The starting design is a 118-residue nanobody directed against a DUF2218 domain-containing protein from Acinetobacter. Residues are numbered sequentially along each chain, not by an antibody scheme.

Target sequence: MKSTADIFTTDAARIAKRLVNHWKHKFEIEQESSSFTIIMPEAWVLLSPQPEHLHVSIEASEEKLSHLEHVVLDHLIRMGQTPLTATWTQV

Starting nanobody: QVQLVESGGGLVRPGGSLRLSCAASGSITDDWVMGWYRQAPGKQRELVARIFSWAPPDYADSVKGRFTISRDNAKNAVYLQMNSLKPEDTAVYYCNAYDLEEVFEEYWGQGTQVTVSS

This is the structural model for those sequences.
């Protein structure tokens, strides 16, 4: 199952890099250009920063996807120290 | 293992108030995210409120200004103060918690019924 969201922020690159730095001690990180892929057991998270939003894509089992949506958003809130909202679209 | 037990639900008239409590058994730290969700018959479970130690609480638009989430770390508890209740607030309310550092683990309570009816 895959889910995506665009999170409005002008600080997308900084927030994404802070999350990657936080998680690189737990998970494998792959970087391509300005995007990061965080590889987890049976899941992965793509962070694609853009000037006015952070695009997030999550792939996980149907059972875990909804929880990972909350986990990723809550980490981004912590990394940005600012309220963020996401509307997730399953694809 | 953490277990969550909700209480404080009941029947109340429109415009009334209720205070829900969720007691956690086990170690809850400042790294934990706690919250309330609700599910009305025939609808999907929806977020009501979430509380963080590092950010302002997050509320659903439908409850902003009427509901207040709070946390008492000494009692290992989270609360939902519900004011100005409306019939559309009728649902089973669930407590949820997880440790931000444990990506795949979350905990739910059994739920408490809130019924708002004239």
């Amino acid at each position: 199952m895959k889910s995506t969201a665009d999170i409005f922020t002008t600080d997308a690159a900084r927030i994404a890099k802070r999350l990657v730095n936080h998680w690189k001690h737990k998970f494998e990180i792959e970087q391509e250009s300005s995007s990061f892929t965080i590889i987890m057991p049976e899941a992965w998270v793509l962070l694609s920063p853009q000037p006015e939003h952070l695009h997030v894509s999550i792939e996980a089992s149907e059972e875990k996807l909804s929880h990972l949506e909350h986990v990723v958003l809550d980490h981004l809130i912590r990394m940005g120290q600012t309220p963020l909202t996401a509307t997730w679209t399953q694809v | 293992q953490v277990q969550l037990v909700e209480s404080g639900g009941g029947l109340v008239r429109p415009g009334g108030s209720l205070r829900l409590s969720c007691a956690a058994s086990g170690s809850i730290t400042d790294d934990w995210v706690m919250g309330w969700y609700r599910q009305a018959p025939g609808k999907q479970r929806e977020l009501v409120a979430r509380i963080f130690s590092w950010a302002p609480p997050d509320y659903a638009d439908s409850v902003k200004g009427r509901f207040t989430i709070s946390r008492d770390n000494a009692k290992n508890a989270v609360y939902l103060q519900m004011n100005s209740l409306k019939p559309e607030d009728t649902a089973v309310y669930y407590c949820n918690a997880y440790d931000l550092e444990e990506v795949f683990e979350e905990y739910w309570g059994q739920g408490t019924q809130v019924t708002v009816s004239s």

The nanobody sits mainly against the target's helices. Its CDR1 and CDR2 loops gather around target residues D74, I77 and R78, with salt bridges from binder D31 to R78 and from binder R50 to D74. CDR3 runs past the target's H75, V71 and H67 and reaches K26, F27, M40 and P41. Every structure and binding effect described here is predicted by computation, not measured. Each variant makes one swap in the nanobody and is compared with the best design so far.

The first variant, F104N in CDR3, is predicted to be deleterious. The phenylalanine lies against the target's M40, P41, K64 and L68, a largely nonpolar patch. With asparagine, the nanobody can no longer be placed reliably on the target. A small polar amide is probably a poor match for that surface.

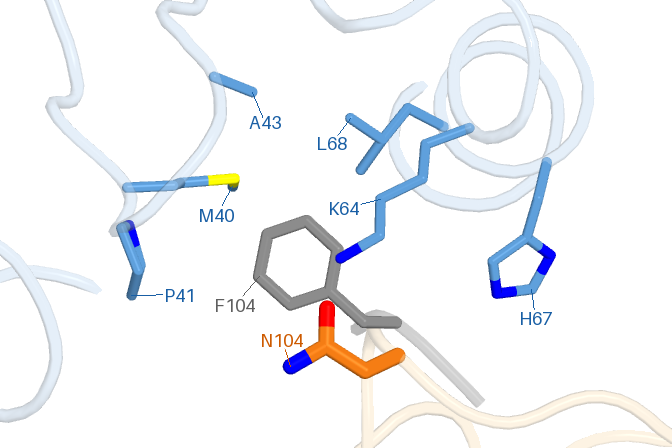
F104N near target M40, P41, K64 and L68, with the old side chain in gray, the new one in orange and target residues in blue. Dashes in these pictures mark polar contacts in a single prediction; a bond that most other predictions lack is treated as absent in the text.

L100W, also in CDR3, is predicted to be beneficial. Tryptophan keeps the leucine's contacts with target D74, H75 and R78, although the backbone hydrogen bond to H75 is lost. Nearby, binder W54 gains contact with D74 as binder V33 draws away from it. The broad indole ring may cover the histidine and arginine side chains better than leucine does. W100 is carried forward.

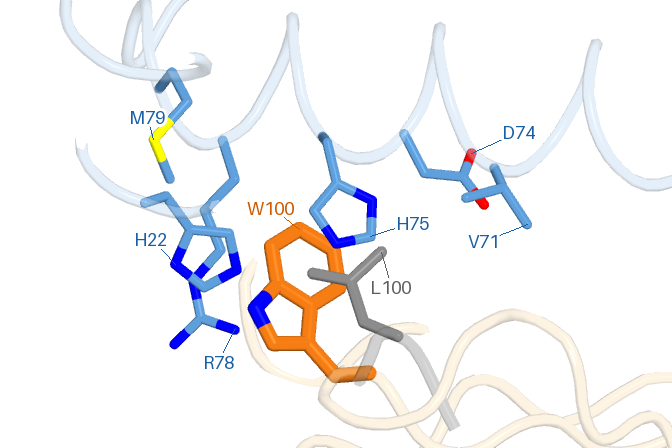
L100W among target H22, D74, H75, R78 and M79.

In CDR1, V33Y is predicted to be strongly deleterious. The valine now only grazes target D74, and tyrosine leaves the complex without a dependable arrangement. One possible explanation is that the large ring crowds the binder residues already clustered around D74.

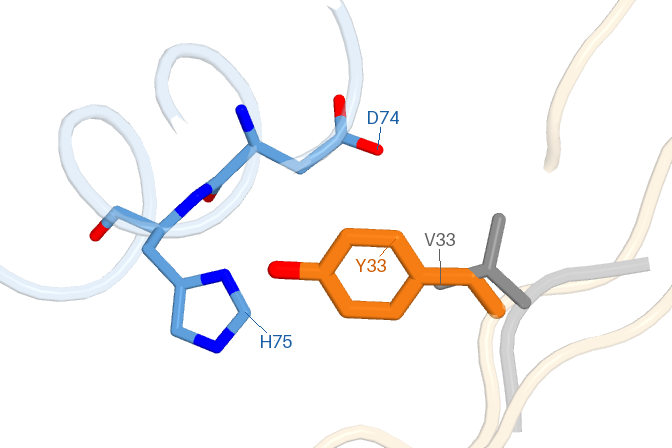
V33Y beside target D74 and H75.

The CDR2 swap W54N is also predicted to be strongly deleterious. Tryptophan spans target D74, I77 and R78, whereas asparagine holds no lasting contact with the target. Binder F52 shifts from D74 toward R78, but this apparently cannot replace the surface that the indole covers.

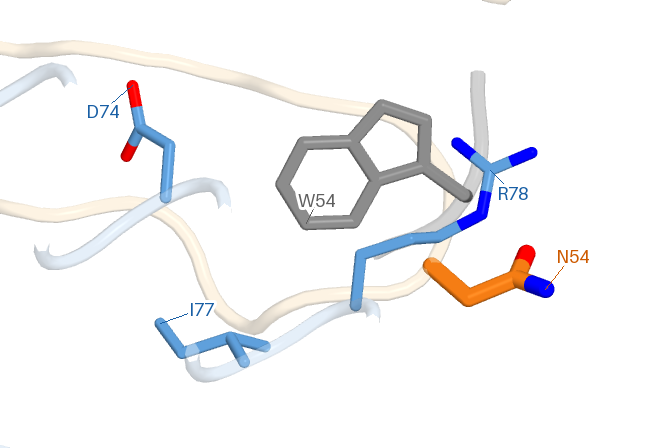
W54N with target D74, I77 and R78.

For D99N in CDR3, the predicted effect is strongly beneficial. Neither aspartate nor asparagine touches the target consistently, and the only change elsewhere is that binder F104 trades a backbone hydrogen bond to target K64 for packing against it. The contacts do not explain so large a gain. Removing a negative charge may help the loop's conformation or its electrostatics. N99 joins W100 in the best design so far.

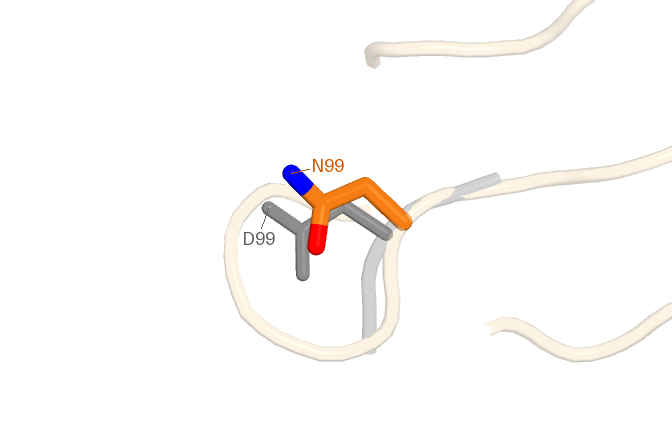
D99N, with no target residue close enough to be drawn.

Back at position 104, F104I is predicted to be deleterious. Phenylalanine here contacts target M40, K64 and L68, while isoleucine lies against F27, M40 and P41. Binder W100 and V103 pick up contacts, but binder E102 loses a salt bridge to target K26. The swap keeps the position hydrophobic, yet the loop seems to settle less favorably around it.

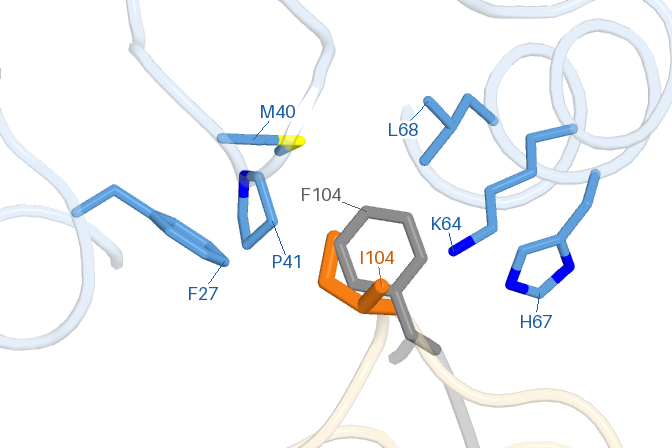
F104I near target F27, M40, P41, K64 and L68.

Y98L, in CDR3, is predicted to be strongly deleterious. The tyrosine rests against target H67 and V71 and forms a hydrogen bond to D74. Leucine has neither the ring nor the hydroxyl, and the modelled binding mode becomes uncertain. This variant alone cannot say which feature matters.

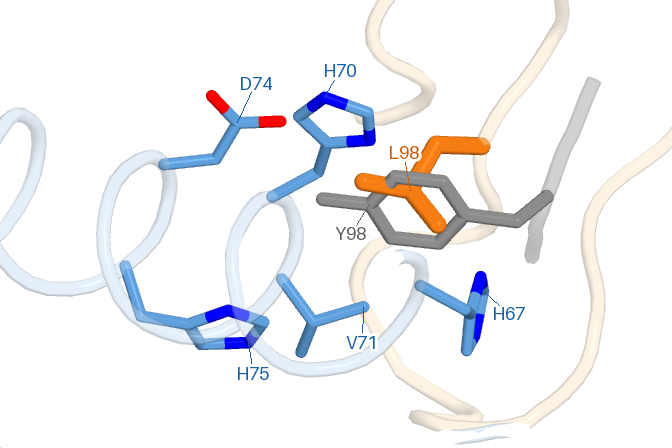
Y98L with target H67, V71 and D74.

The more conservative Y98F is likewise predicted to be strongly deleterious, again with no reliable placement of the nanobody. Phenylalanine retains a ring that could meet target H67 and V71 and lacks only the hydroxyl. That points to the hydrogen bond with target D74 as a central part of the tyrosine's contribution.

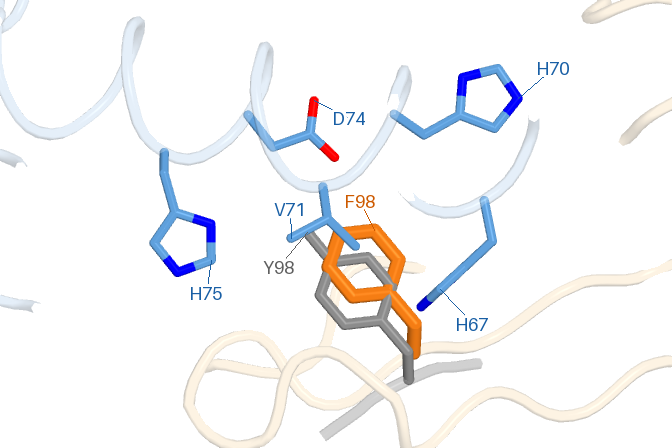
Y98F with target H67, V71 and D74.

Shortening an acidic CDR3 side chain with E101D is predicted to be neutral. Both residues form a hydrogen bond to target K26 that involves the backbone. Such a bond need not depend on side-chain length, and the negative charge is preserved, which may explain the tolerance. The best design so far keeps E101.

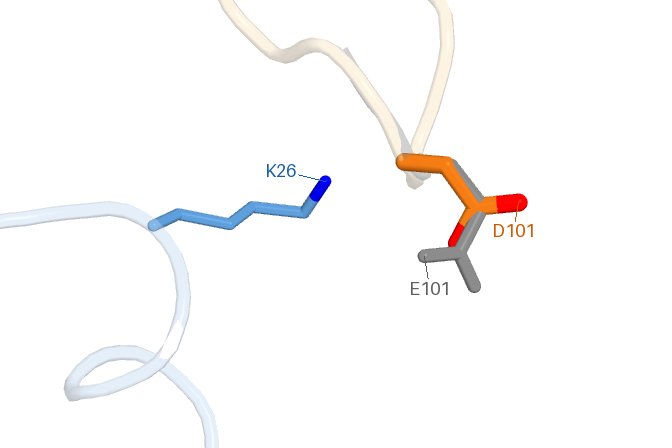
E101D beside target K26.

W54Q is predicted to be strongly deleterious. In place of tryptophan's contacts with target D74, I77 and R78, glutamine just brushes R78. It is longer than asparagine, but its flexible polar chain appears no better as a substitute for a broad, flat ring.

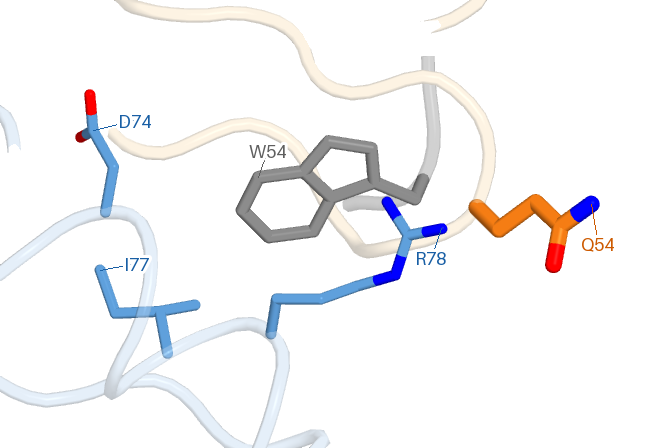
W54Q with target D74, I77 and R78.

With Y98E, the prediction is again strongly deleterious. The tyrosine's contacts with target H67, V71 and D74 give way to a complex whose geometry is in doubt. Glutamate is polar, but it would bring a negative charge toward D74 where tyrosine offers a hydrogen bond donor. All three replacements tried here lack that donor.

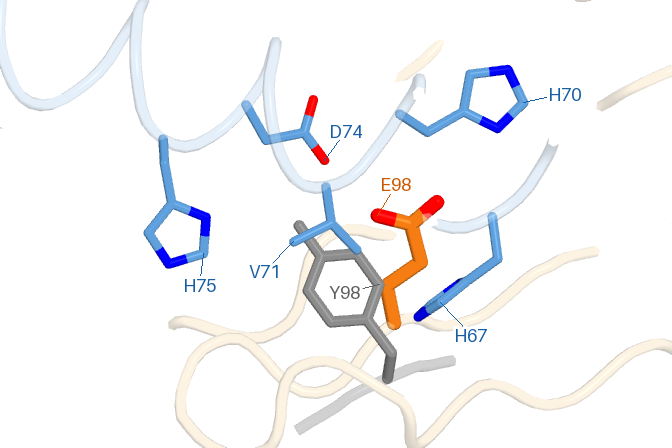
Y98E with target H67, V71 and D74.

F52L, in CDR2, is predicted to be beneficial. Leucine contacts target D74 just as phenylalanine does, and the differences appear in other binder residues. W54 gains a hydrogen bond to the backbone of D74, while W100 reaches target H22 and recovers the backbone hydrogen bond to H75. Some packing is lost, between binder Y37 and target H70, W100 and D74, and binder F104 and target K64. The smaller side chain may let the two tryptophans seat themselves better. L52 is retained alongside N99 and W100.

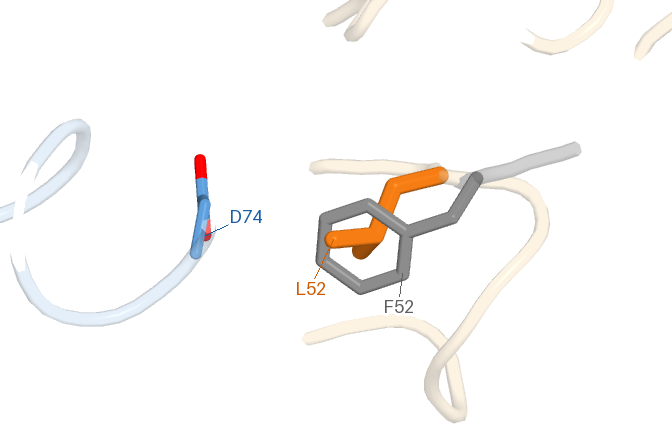
F52L beside target D74.

On this background, W54D is predicted to be strongly deleterious. Aspartate touches target R78 and forms a salt bridge with it, but gives up the contacts with D74 and I77, including the backbone hydrogen bond. Binder D31 loses its own bridge to R78, binder W100 loses its hold on target H75's backbone bond and on M79, and binder D58 comes close to the like-charged D74. The new ion pair seems to replace an existing one while sacrificing the indole's coverage.

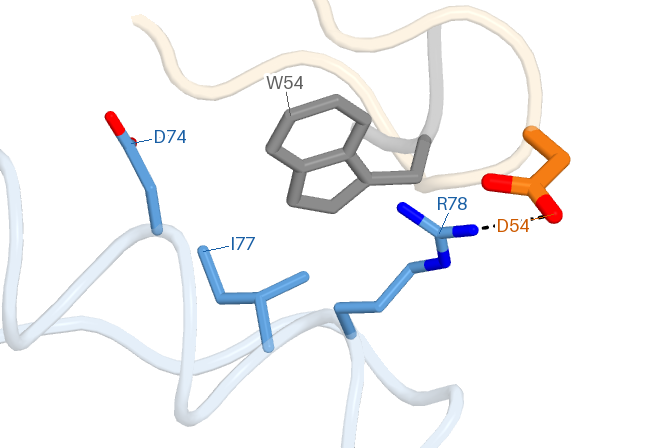
W54D with target D74, I77 and R78.

Near the end of CDR3, E106P is predicted to be deleterious. Glutamate both lies against target H67 and forms a hydrogen bond with it, whereas proline keeps only the packing. Binder E105 gains a salt bridge to target K64, and binder F104 loses contact with target F27. The missing hydrogen bond is a plausible cause, although proline also constrains the backbone.

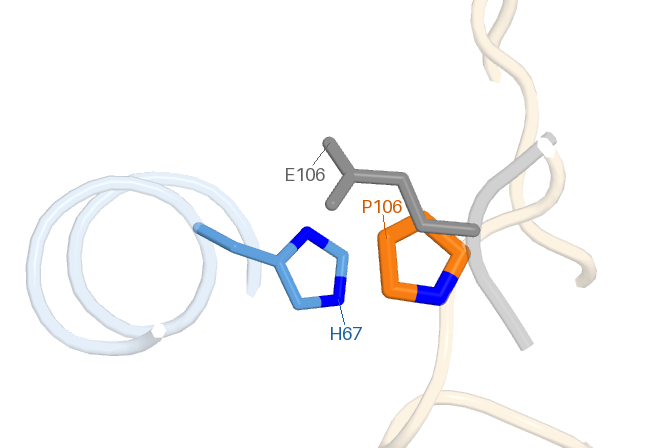
E106P beside target H67.

E106D, which keeps the charge, is predicted to be deleterious too. Aspartate still touches target H67 but makes no hydrogen bond to it, and a new backbone hydrogen bond between binder F104 and target K64 does not compensate. A side chain one carbon shorter probably cannot present its carboxylate in the same place.

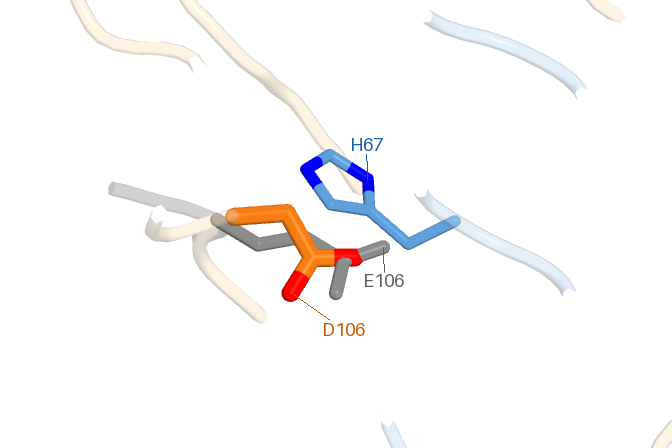
E106D beside target H67.

The aromatic swap W54F is predicted to be strongly deleterious. Phenylalanine preserves the contacts with target D74, I77 and R78, but has no ring NH to donate to the D74 backbone, and that hydrogen bond disappears. The salt bridge from binder D31 to R78 is also lost, as is the contact of binder W100 with target M79. Taken together, the swaps at position 54 suggest that the indole's size and its hydrogen bond donor are both useful.

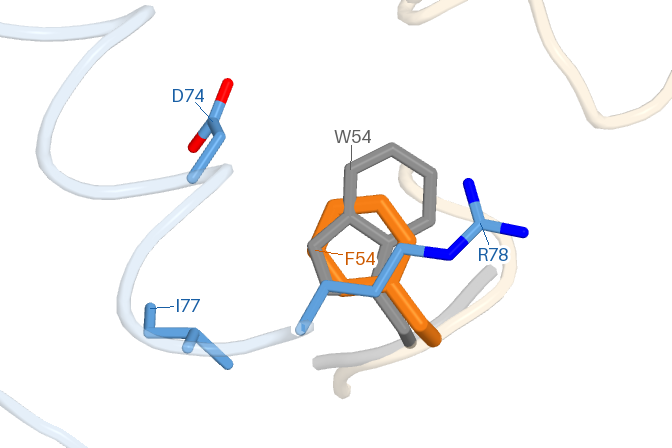
W54F with target D74, I77 and R78.

F104V is predicted to be neutral. Valine keeps the contacts with target F27 and P41 and gives up those with M40 and L68, while neighboring binder V103 gains target W23 and F27, perhaps offsetting the loss. An aromatic ring thus seems dispensable here. The contacts do not clearly show why valine is tolerated when isoleucine is not, and the two were tried on different backgrounds. F104 stays.

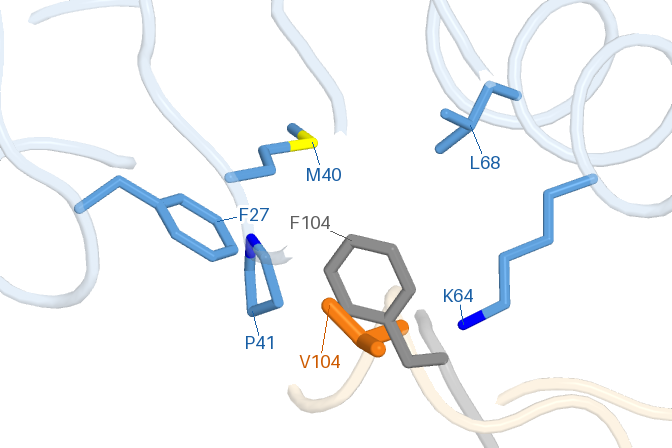
F104V near target F27, M40, P41 and L68.

E106M is predicted to be deleterious. Methionine has roughly the reach of glutamate and still lies against target H67, but the hydrogen bond is absent. Proline, aspartate and methionine all keep the contact and lose that bond, which suggests that the position needs both length and a good acceptor.

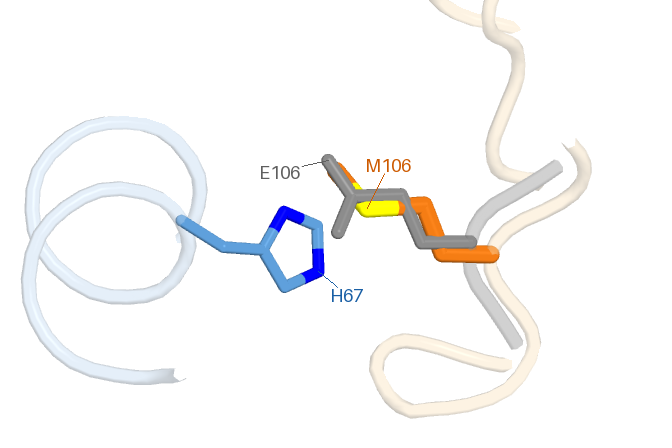
E106M beside target H67.

The best design overall combines F52L, D99N and L100W. It is predicted to be a large improvement on the start, and its interface is modelled with confidence.

Final nanobody: QVQLVESGGGLVRPGGSLRLSCAASGSITDDWVMGWYRQAPGKQRELVARILSWAPPDYADSVKGRFTISRDNAKNAVYLQMNSLKPEDTAVYYCNAYNWEEVFEEYWGQGTQVTVSS

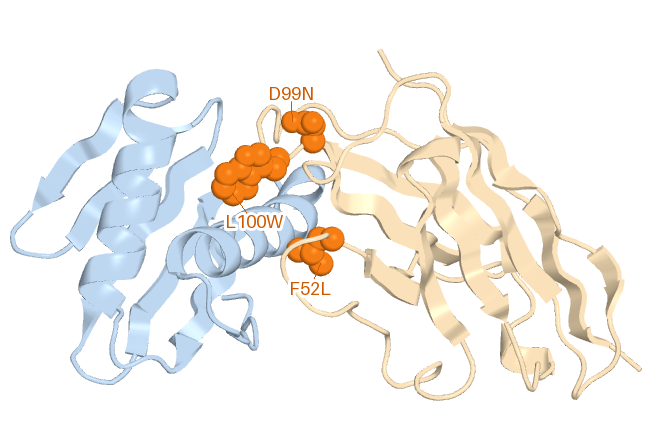
The whole final complex, with the target in pale blue, the binder in pale orange and the side chains that differ from the start as orange spheres.

The predictions favor a binder that surrounds the target's helical stretch from H67 to M79 with large rings and well-placed hydrogen bonds. Binder positions 54 and 98 are especially demanding: tryptophan at 54 covers target D74, I77 and R78 and bonds to the D74 backbone, while tyrosine at 98 lies against H67 and V71 and offers its hydroxyl to D74. Tryptophan is also preferred to leucine at binder position 100, against target H22, H75, R78 and M79, and glutamate at 106 supplies the hydrogen bond to H67. Salt bridges from binder D31, R50 and E101 to target R78, D74 and K26 accompany these contacts, though only position 101 was varied, and it accepts either acid.

Around this core, the predictions favor leucine over phenylalanine at binder position 52, neutral asparagine over aspartate at 99, and phenylalanine or valine at 104, facing the nonpolar patch at target F27 and P41. They argue against a bulky ring at 33, asparagine or isoleucine at 104, and small polar residues at 54, even one that makes a salt bridge. They also argue against seemingly conservative swaps such as Y98F, W54F and E106D, each of which removes a hydrogen bond to the target.